# Shaping a minibinder against a catalase-related peroxidase

The starting design is a 93-residue minibinder that rests its strands against a helix of the target, a catalase-related peroxidase, and extends its C-terminal loop into a largely hydrophobic site. All structures here are computed models of the complex, and all binding outcomes are predictions drawn from them, not measurements.

Target sequence: MPTLIKDHTMFLGVSRISSLFISSQTLSKTITTTCLLAAALAAQPSLAGTTPTEMVDALNNIFGRHAGVRAAHAKGLCVTGQFEPASNASNFTSAAMFKKPALNGFGRFSIGGGNPGISDKSRTARGLAFRMGDGKENYDLVLISEPVSFAATPESFMSFLQARVPDPATGKPNPEKIAAHNIQFPDGKAQAALLASHPAPASYSTTAYHSTSAFGFTSKKGKNTWARLSLVPVAGTVYLDEATEASQPDQFLQADLQRRLAEKAIEFDLVAQHRTPGDSLQDSTMQWSGSKHTTLGRLKITAQADAALCDAVTFLPTILPAGVKASDDPILQARAGAYAVSFGRRLAK

Starting binder sequence: MRRRRRLRSRRGRVFDIEIIGDEDDLDRAVLVVTPVGSDRSRLALLASIDGLSPDSDYDRLSPSAQRRLERLADRAEAGDDDDDSLLFGFPFD

The predicted pose of the binder on its target:
């Protein structure tokens, strides 16, 4: 026994102090993580009937609760790579990271919806989230495979989700509630038409990904530009055809990603579409008409990573470097809070 | 509005469609497809089927629209969980 004092605390006290010191270090890391999460939750805007908790509850009511996963984009693959700024990117943005030759990062490809078992043949939107930077200053991209949102406001967003909550009597969404939502809130029409216009993507690597919301960039000369961002696949946009869809297994995207990465990096151009007069900063359901584009750099995905890397974080559209700012799009403003609620539920197990 | 019709495909597949929405704005109407003899349905936006309206003849639809209707009926019969009405996208993490 280490204590003469019955388990004489002096030497076990030193051991217990050492053990407590180790526990304090572990506790400090836990407290830091909890404090960052709590600070994010405390900073969220709160709107009546559209709180972050209510948004995530609606998603859980549609897709079910699944332990350890995101409330939406529940199925995904973690990846690592590098972002290489274009040589002229500093003419568009003063953000210091765009002056570096390369930035390490990691990210996640995903399928929309909260079902972690969804078929890879689903026609729902895909996602790509990517964090690049040096740990001191980071830039998060959180993008989807359609160029517009389905809701312009938190009210429309919640109405859309509530209409799709399964009817207890049938276990299926009620078509009369969906039709009533569509009549009251026409803002989802453009995305619905785009999703209906194509089959499922053939690959994560042959899909374009879009911010849907606008971000402000200040150039080195002080010029301000509002832009929407896209990751444009170097391989081009490719969808499944009917023959391939019929023969494809339901779970094919991971094997496809691994096969492509064994040959070479998967590459995207980060493209800024410039705002023109008439392009809304606030309404992400409206397409922009501007033809001016600036390529900001090349994203190179080089490896699949362990899911734990991506599951330990939340990619946030509000993680922006100095010189980049979020627009006042109310959907963009609401996203950080909802992500934090989902992340908290993912950690609680 | 709630309009119902029974359709027969070229392969002899028989299914009911139901169109629910505003008569003055069919672009936002909901389509319900139910194979005859099945208690299962599949939901879609009416606009996802090019040229379909409450008064459309099946044989006057484009071949791609016809194939889409048949796929909805096939998926409903199979009990597929992936409804087109649940197809949407928003950035989320």
């Amino acid at each position: 026994m280490p204590t003469l004092i019955k388990d004489h605390t002096m030497f076990l006290g030193v051991s217990r102090i050492s053990s407590l010191f180790i526990s304090s270090q572990t506790l400090s890391k836990t407290i830091t993580t909890t404090c960052l999460l709590a600070a994010a939750l405390a900073a969220q805007p709160s709107l009546a009937g559209t709180t972050p908790t209510e948004m995530v509850d609606a998603l859980n009511n549609i897709f079910g609760r699944h332990a350890g996963v995101r409330a939406a984009h529940a199925k995904g693959l973690c990846v690592t790579g590098q972002f290489e700024p274009a040589s002229n990117a500093s003419n568009f943005t003063s953000a210091a990271m765009f002056k570096k030759p390369a930035l390490n990062g990691f990210g996640r490809f995903s399928i929309g919806g909260g079902n972690p078992g969804i078929s890879d043949k689903s026609r729902t939107a895909r996602g790509l989230a990517f964090r690049m930077g040096d740990g001191k200053e980071n830039y998060d991209l959180v993008l989807i495979s359609e160029p517009v949102s389905f809701a312009a406001t938190p009210e429309s967003f919640m109405s859309f989700l509530q209409a799709r909550v399964p009817d207890p009597a049938t276990g299926k969404p009620n078509p009369e509630k969906i039709a009533a939502h569509n009549i009251q809130f026409p803002d989802g029409k453009a995305q619905a038409a785009l999703l209906a216009s194509h089959p499922a993507p053939a690959s994560y690597s042959t899909t374009a990904y879009h911010s849907t919301s606008a971000f402000g960039f200040t150039s080195k000369k002080g010029k301000n530009t509002w832009a929407r961002l896209s990751l444009v696949p170097v391989a081009g946009t490719v969808y499944l055809d009917e023959a391939t869809e019929a023969s494809q297994p339901d779970q094919f995207l991971q094997a496809d990603l691994q096969r492509r990465l064994a040959e070479k990096a998967i590459e995207f151009d980060l493209v800024a579409q410039h705002r023109t007069p008439g392009d809304s900063l606030q309404d992400s359901t409206m397409q922009w008409s501007g033809s001016k584009h600036t390529t900001l750099g090349r994203l190179k995905i080089t490896a699949q990573a362990d899911a734990a890397l991506c599951d330990a974080v939340t990619f946030l559209p509000t993680i922006l470097p100095a010189g980049v700012k979020a627009s006042d799009d109310p959907i963009l403003q609401a996203r950080a809070g909802a992500y934090a609620v989902s992340f908290g539920r993912r950690l609680a197990k | 509005m709630r309009r119902r019709r029974r359709l027969r495909s070229r392969r002899g597949r028989v299914f009911d469609i139901e169109i629910i929405g505003d008569e003055d704005d069919l672009d936002r109407a909901v389509l319900v497809v139910t194979p005859v003899g099945s208690d299962r349905s599949r939901l879609a936006l009416l606009a996802s089927i090019d040229g379909l309206s409450p008064d459309s003849d099946y044989d006057r639809l484009s071949p791609s629209a016809q194939r889409r209707l048949e796929r909805l009926a096939d998926r409903a019969e199979a009990g597929d969980d992936d409804d087109d009405s649940l197809l949407f996208g928003f950035p989320f993490d």

On the strands, binder Ile20, Val30, Val32 and Leu43 gather around target Pro175. In the terminal loop, binder Phe88 and Phe90 meet several target phenylalanines, while Pro91 and Phe92 make backbone hydrogen bonds to target Tyr339. Salt bridges link binder Arg2, Asp27 and Asp93 to target Glu176, Lys189 and Arg70, respectively.

Each variant carries one or more binder mutations and is compared with its parent, the best design up to that point.

## 1. p.Val30Asp

In predicted binding, p.Val30Asp makes the binder inferior to the parent. Val30, on the third strand, lies against target Pro175, Ile178 and Ala179. Aspartate keeps only Ala179 and adds a hydrogen bond to target Asn182, while binder Ile20, Asp27 and Arg28 each lose an interaction. The likely cost is placing a charge against a nonpolar patch, where the new hydrogen bond cannot repay the loss of surrounding water. Valine stays.

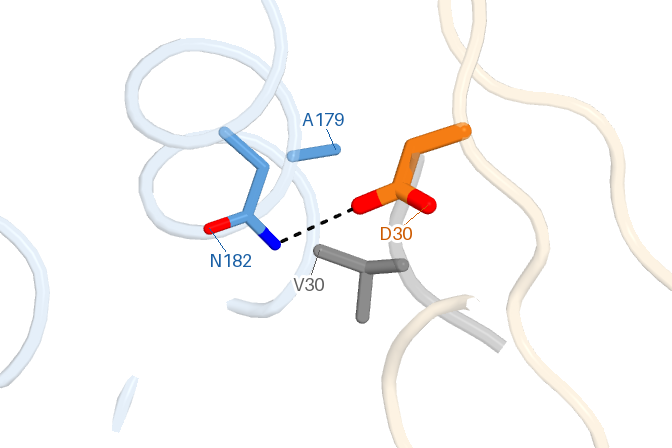
The p.Val30Asp site, with the old side chain in gray laid onto the new pose, the new one in orange, and target Ala179 and Asn182 in blue. Each close-up shows one of several predicted models, with close polar atoms joined by dashes; only those that persist from model to model count as bonds in the text.

## 2. p.Leu46Val + p.Asp93Glu

Following p.Leu46Val + p.Asp93Glu, the target is expected to be bound about as well as by the parent. Binder loop position 46 makes no lasting target contact with either side chain. At the C-terminus, the longer glutamate keeps the salt bridge to target Arg70 and reaches Arg346 and Ser342, but gives up Phe315. These changes may offset each other, and neither mutation is kept.

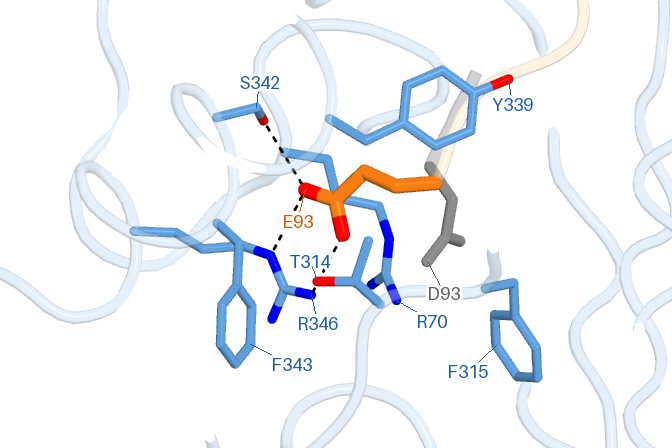
The p.Asp93Glu site with target Arg70, Phe315, Ser342 and Arg346.

## 3. p.Asp93Glu

Computed against the parent, p.Asp93Glu alone is neutral for binding. Glutamate again bridges target Arg70 and Arg346, and again loses aspartate's packing and hydrogen bond with Phe315. This basic region seems to accept either acid, so an extra salt bridge need not bring a net gain. The parent keeps Asp93.

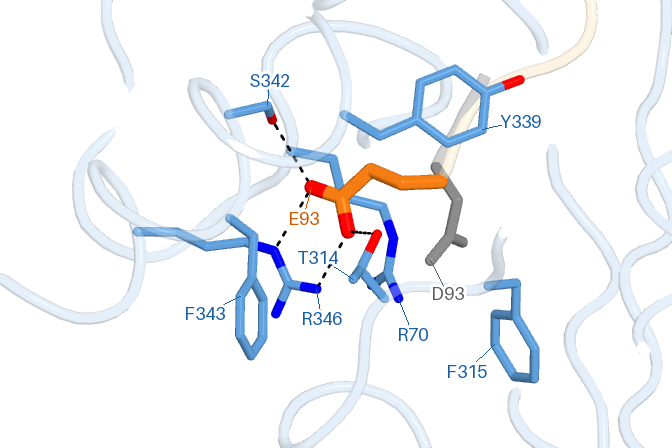
Close-up of p.Asp93Glu among target Arg70, Thr314, Phe315 and Arg346.

## 4. p.Ser48His

In the model, p.Ser48His leaves the binder about as sticky toward the target as the parent. This loop serine only grazes target Ala196, whereas the larger histidine settles against it. A contact with one small side chain probably buries too little surface to matter, and the mutation is dropped.

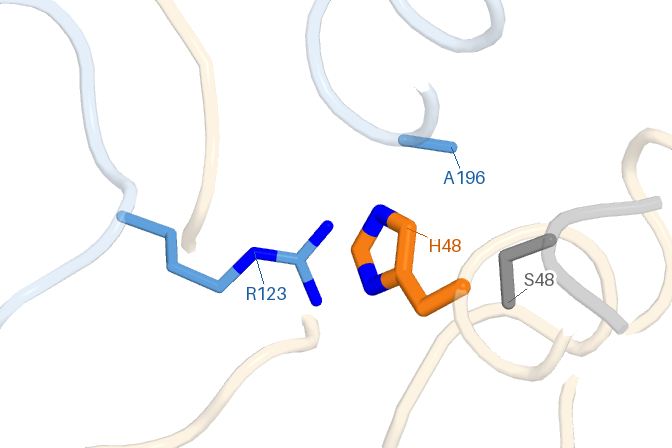
Close-up of p.Ser48His beside target Arg123 and Ala196.

## 5. p.Arg28Asn

For predicted binding, p.Arg28Asn puts the binder on par with the parent. In its loop, Arg28 touches target Asn182, Pro186 and Lys189. Asparagine loses Pro186 and the hydrogen bond to the backbone of Asn182, but its own backbone still bonds to that residue. Arginine's long reach therefore looks dispensable, though the parent is unchanged.

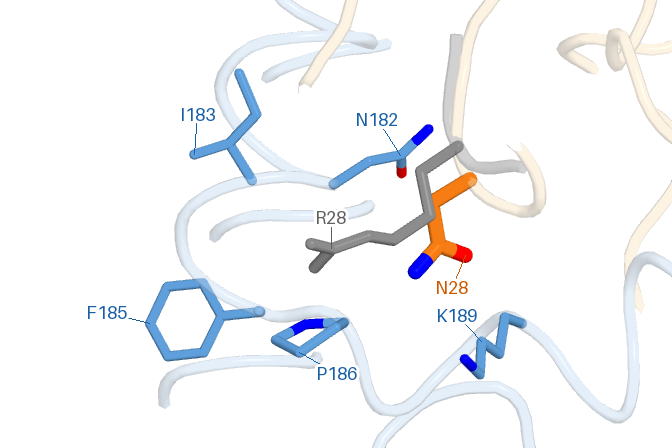
The p.Arg28Asn site with target Asn182, Pro186 and Lys189.

## 6. p.Arg28Met

After p.Arg28Met, the target is predicted to be bound better than by the parent. Methionine preserves the backbone hydrogen bond to target Asn182 and the contact with Lys189, and exchanges Pro186 for Ala192. Binder Leu87 also gains target Leu195. Since asparagine removes the positive charge without benefit, the gain plausibly comes from nonpolar packing on the target helix. Met28 is carried forward.

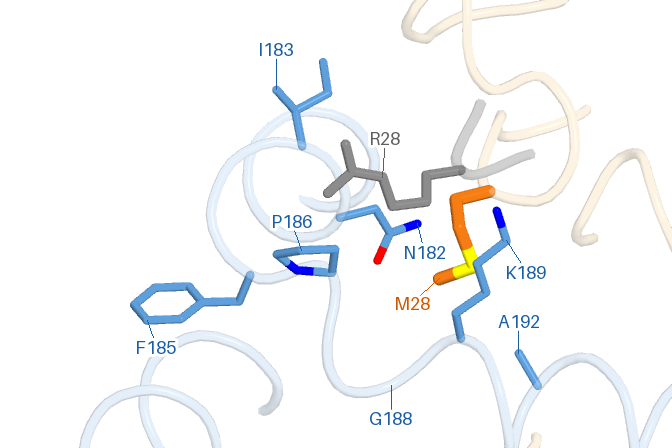
Close-up of p.Arg28Met with target Asn182, Pro186, Lys189 and Ala192.

## 7. p.Ser85Val

The computed effect of p.Ser85Val, relative to the Met28 parent, is positive for binding. This terminal-loop position keeps its backbone hydrogen bond to target Arg164, and valine adds a hydrophobic contact with Ile178, a likely source of the gain. Other contacts shift too: binder Asp83 forms a salt bridge with target Lys172, while binder Asp93 loses its hydrogen bonds to target Thr314. Val85 joins the parent.

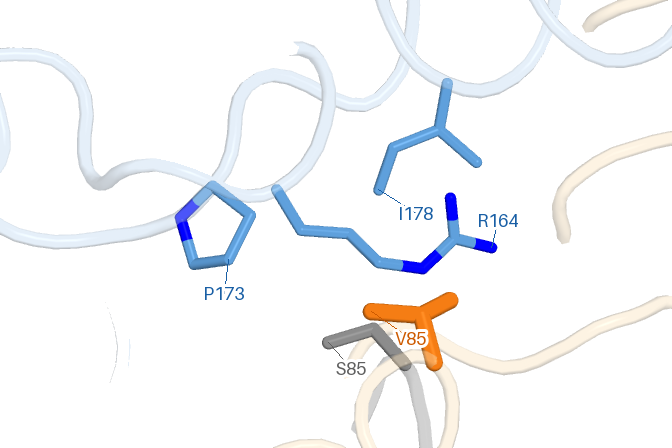
The p.Ser85Val site with target Arg164, Pro173 and Ile178.

## 8. p.Asp93Glu

Modelled on this new parent, p.Asp93Glu makes the binder neither more nor less adherent. Glutamate once more gains target Arg346 and Ser342 at the expense of the hydrogen bond to Phe315. Elsewhere, binder Asp27 loses its salt bridge to target Lys189. The two acids still appear interchangeable, and Asp93 remains.

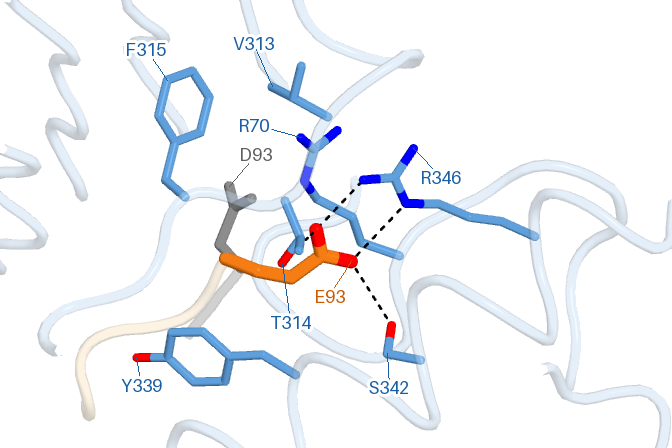
Close-up of p.Asp93Glu near target Arg70, Phe315, Tyr339 and Arg346.

## 9. p.Leu43Gln

With p.Leu43Gln, the binder roughly equals the parent in predicted affinity. Leu43, on the fourth strand, leans on target Pro173 and Pro175. Glutamine holds on to Pro175 and hydrogen-bonds to the backbone of Pro173, apparently a fair exchange for the lost packing. Leucine is retained.

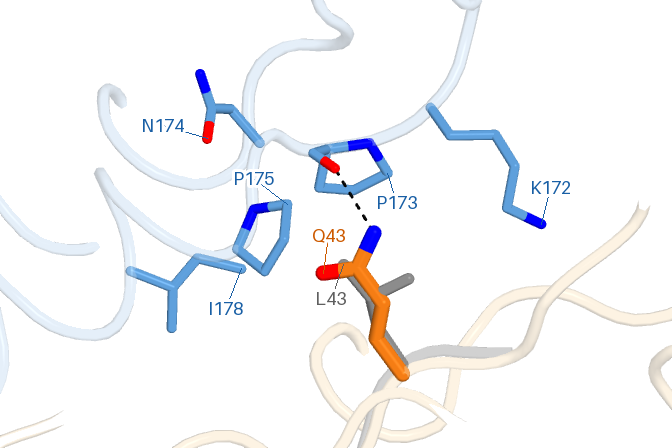
The p.Leu43Gln site beside target Pro173 and Pro175.

## 10. p.Arg42Phe + p.Leu87Asn

Following p.Arg42Phe + p.Leu87Asn, the target is expected to be held more tightly than by the parent. On the fourth strand, Arg42 has no stable target contact, and phenylalanine only brushes target Lys172. In the terminal loop, Asn87 touches target Arg123 and Thr124, as leucine does. Binder Asp80 and Asp82 gain hydrogen bonds to target Lys172 and Asn115, respectively.

Removing a positive charge near the lysine may help, as may giving position 87 a side chain that suits its polar neighbors. Neither mutation is tested alone, so the credit belongs to the pair, and both are carried forward.

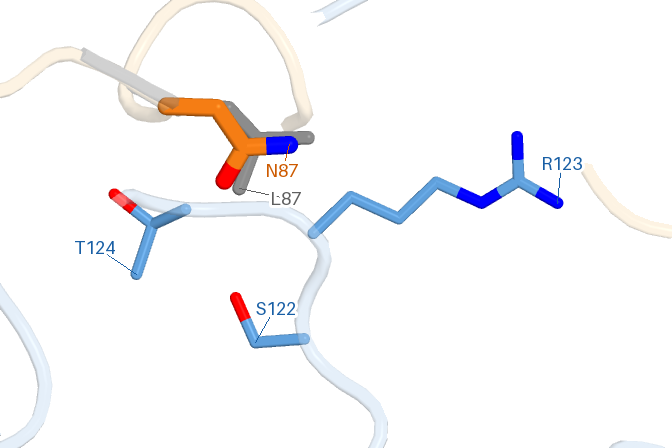
Close-up of p.Leu87Asn with target Ser122, Arg123 and Thr124.

## 11. p.Met28Phe

Computed against the updated parent, p.Met28Phe is flat for binding. The ring keeps methionine's contacts, including target Ala192, and adds Pro186 and Gly188. Some interactions disappear elsewhere, among them the salt bridge from binder Arg71 to target Glu242. Either nonpolar side chain seems to serve, with no reward for extra bulk. Met28 stays.

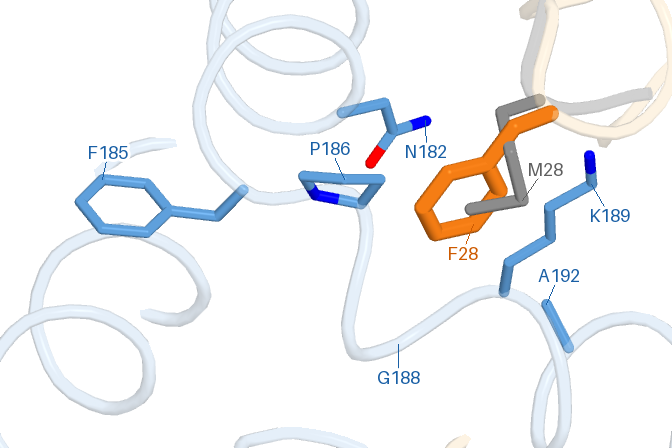
The p.Met28Phe site with target Pro186, Gly188, Lys189 and Ala192.

## 12. p.Asp82Ala

In the model, p.Asp82Ala leaves the binder's grip much like the parent's. The loop aspartate hydrogen-bonds to target Asn115 and touches Ile118, and alanine does neither. These contacts apparently contribute little, which cautions against crediting the previous gain to that hydrogen bond. The mutation is not adopted.

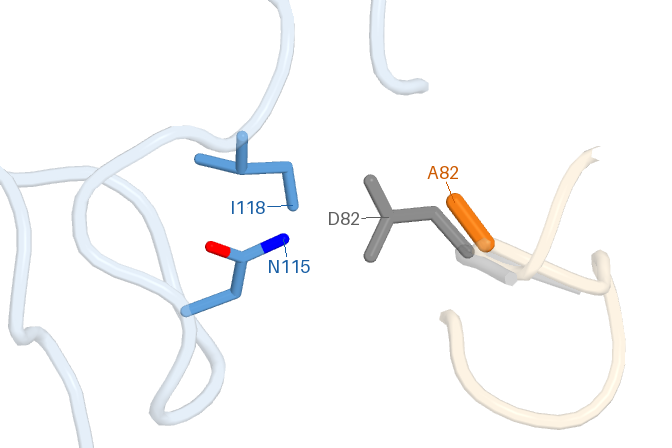
Close-up of p.Asp82Ala beside target Asn115 and Ile118.

## 13. p.Phe88Val

In predicted binding, p.Phe88Val is level with the parent. Phe88 nestles among target Phe63, Phe150, Phe160, Leu161 and Arg164. Valine reaches only Phe150 and Phe160, though the backbone hydrogen bond to target Thr124 survives. The contacts do not explain why losing so much packing is tolerated. The parent keeps phenylalanine.

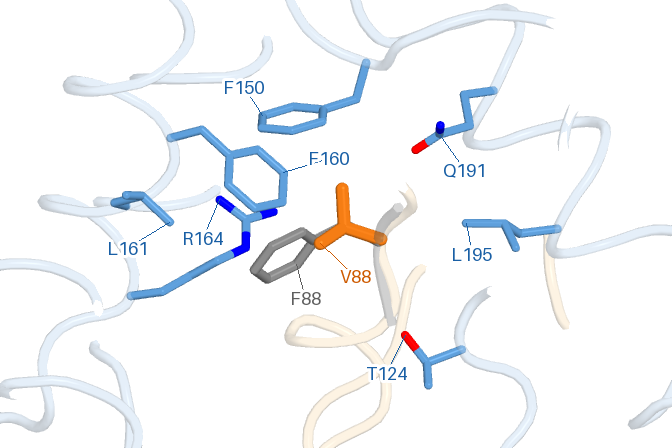
The p.Phe88Val site with target Thr124, Phe150, Phe160 and Leu161.

## 14. p.Asp25Glu + p.Leu86Phe

After p.Asp25Glu + p.Leu86Phe, the target is predicted to be bound about as firmly as by the parent. Either acid at binder loop position 25 pairs with target Lys189. Phe86 keeps leucine's contacts with target Ile62, Phe63 and Arg164, adding Pro173 and a backbone hydrogen bond to Thr124. Both mutations conserve the existing chemistry, which may be why the pair changes little. Neither is kept.

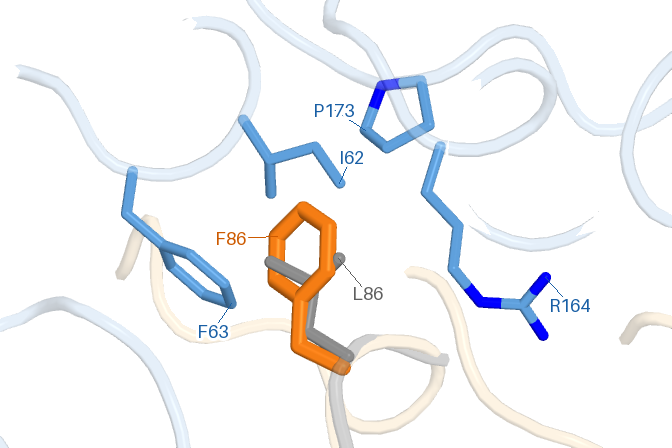
Close-up of p.Leu86Phe among target Ile62, Phe63, Arg164 and Pro173.

## 15. p.Gly89Ser

The computed outcome of p.Gly89Ser is neutral relative to the parent. Serine retains glycine's backbone hydrogen bond to target Gln191, bonds to His73 and touches Ile144. Neighboring contacts rearrange, with binder Phe90 trading target Ala72 for Arg335. There seems to be room for a small side chain but no advantage in it, so glycine remains.

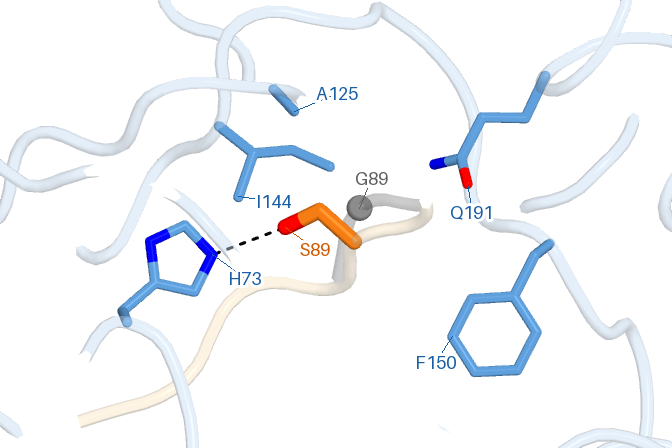
The p.Gly89Ser site with target His73, Ile144 and Gln191.

## 16. p.Pro91Ala

As modelled, p.Pro91Ala makes the binder no more or less sticky than the parent. Proline lies against target Val142, Ile144 and Arg335, and alanine keeps only Ile144. The backbone hydrogen bonds to target Arg335 and Tyr339 persist, suggesting that main-chain placement matters more here than the ring. Pro91 stays.

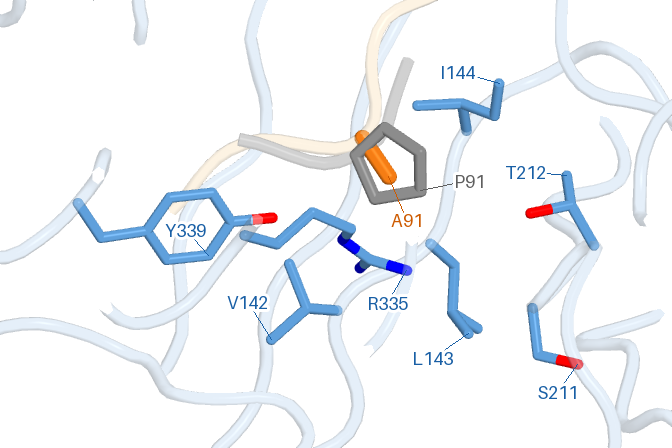
Close-up of p.Pro91Ala with target Val142, Ile144, Arg335 and Tyr339.

## The final design and the target's preferences

The best design is variant 10, which carries p.Arg28Met + p.Arg42Phe + p.Ser85Val + p.Leu87Asn and is predicted to bind far better than the starting design.

Final binder sequence: MRRRRRLRSRRGRVFDIEIIGDEDDLDMAVLVVTPVGSDRSFLALLASIDGLSPDSDYDRLSPSAQRRLERLADRAEAGDDDDDVLNFGFPFD

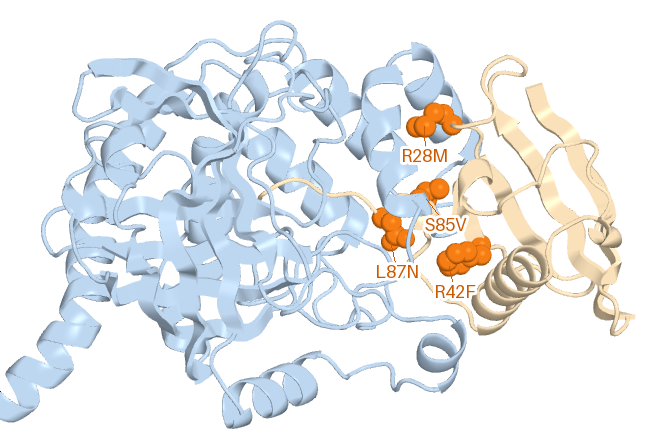
The whole final complex, with the target pale blue, the binder pale orange, and side chains that differ from the start as orange spheres.

The predictions favor a binder that covers the target surface from Pro175 to Ala192 with nonpolar side chains: valine at binder positions 30 and 85, and methionine or phenylalanine at 28. They also favor binder Phe42 and Asn87 as a pair.

Binder residues 86 to 93 carry much of the modelled interface through hydrophobic packing and backbone hydrogen bonds. This loop accepts some change in size, including valine at 88, serine at 89 or alanine at 91, and either acid at 93 suits target Arg70. Binder Phe90 and Phe92 pack extensively but are never varied, so their importance is inferred from contacts alone.

The change to avoid is aspartate at binder position 30, and probably any charge pressed against that nonpolar patch. Extra bulk, hydrogen bonds or salt bridges are not worth adding for their own sake, since they often leave predicted binding where it is.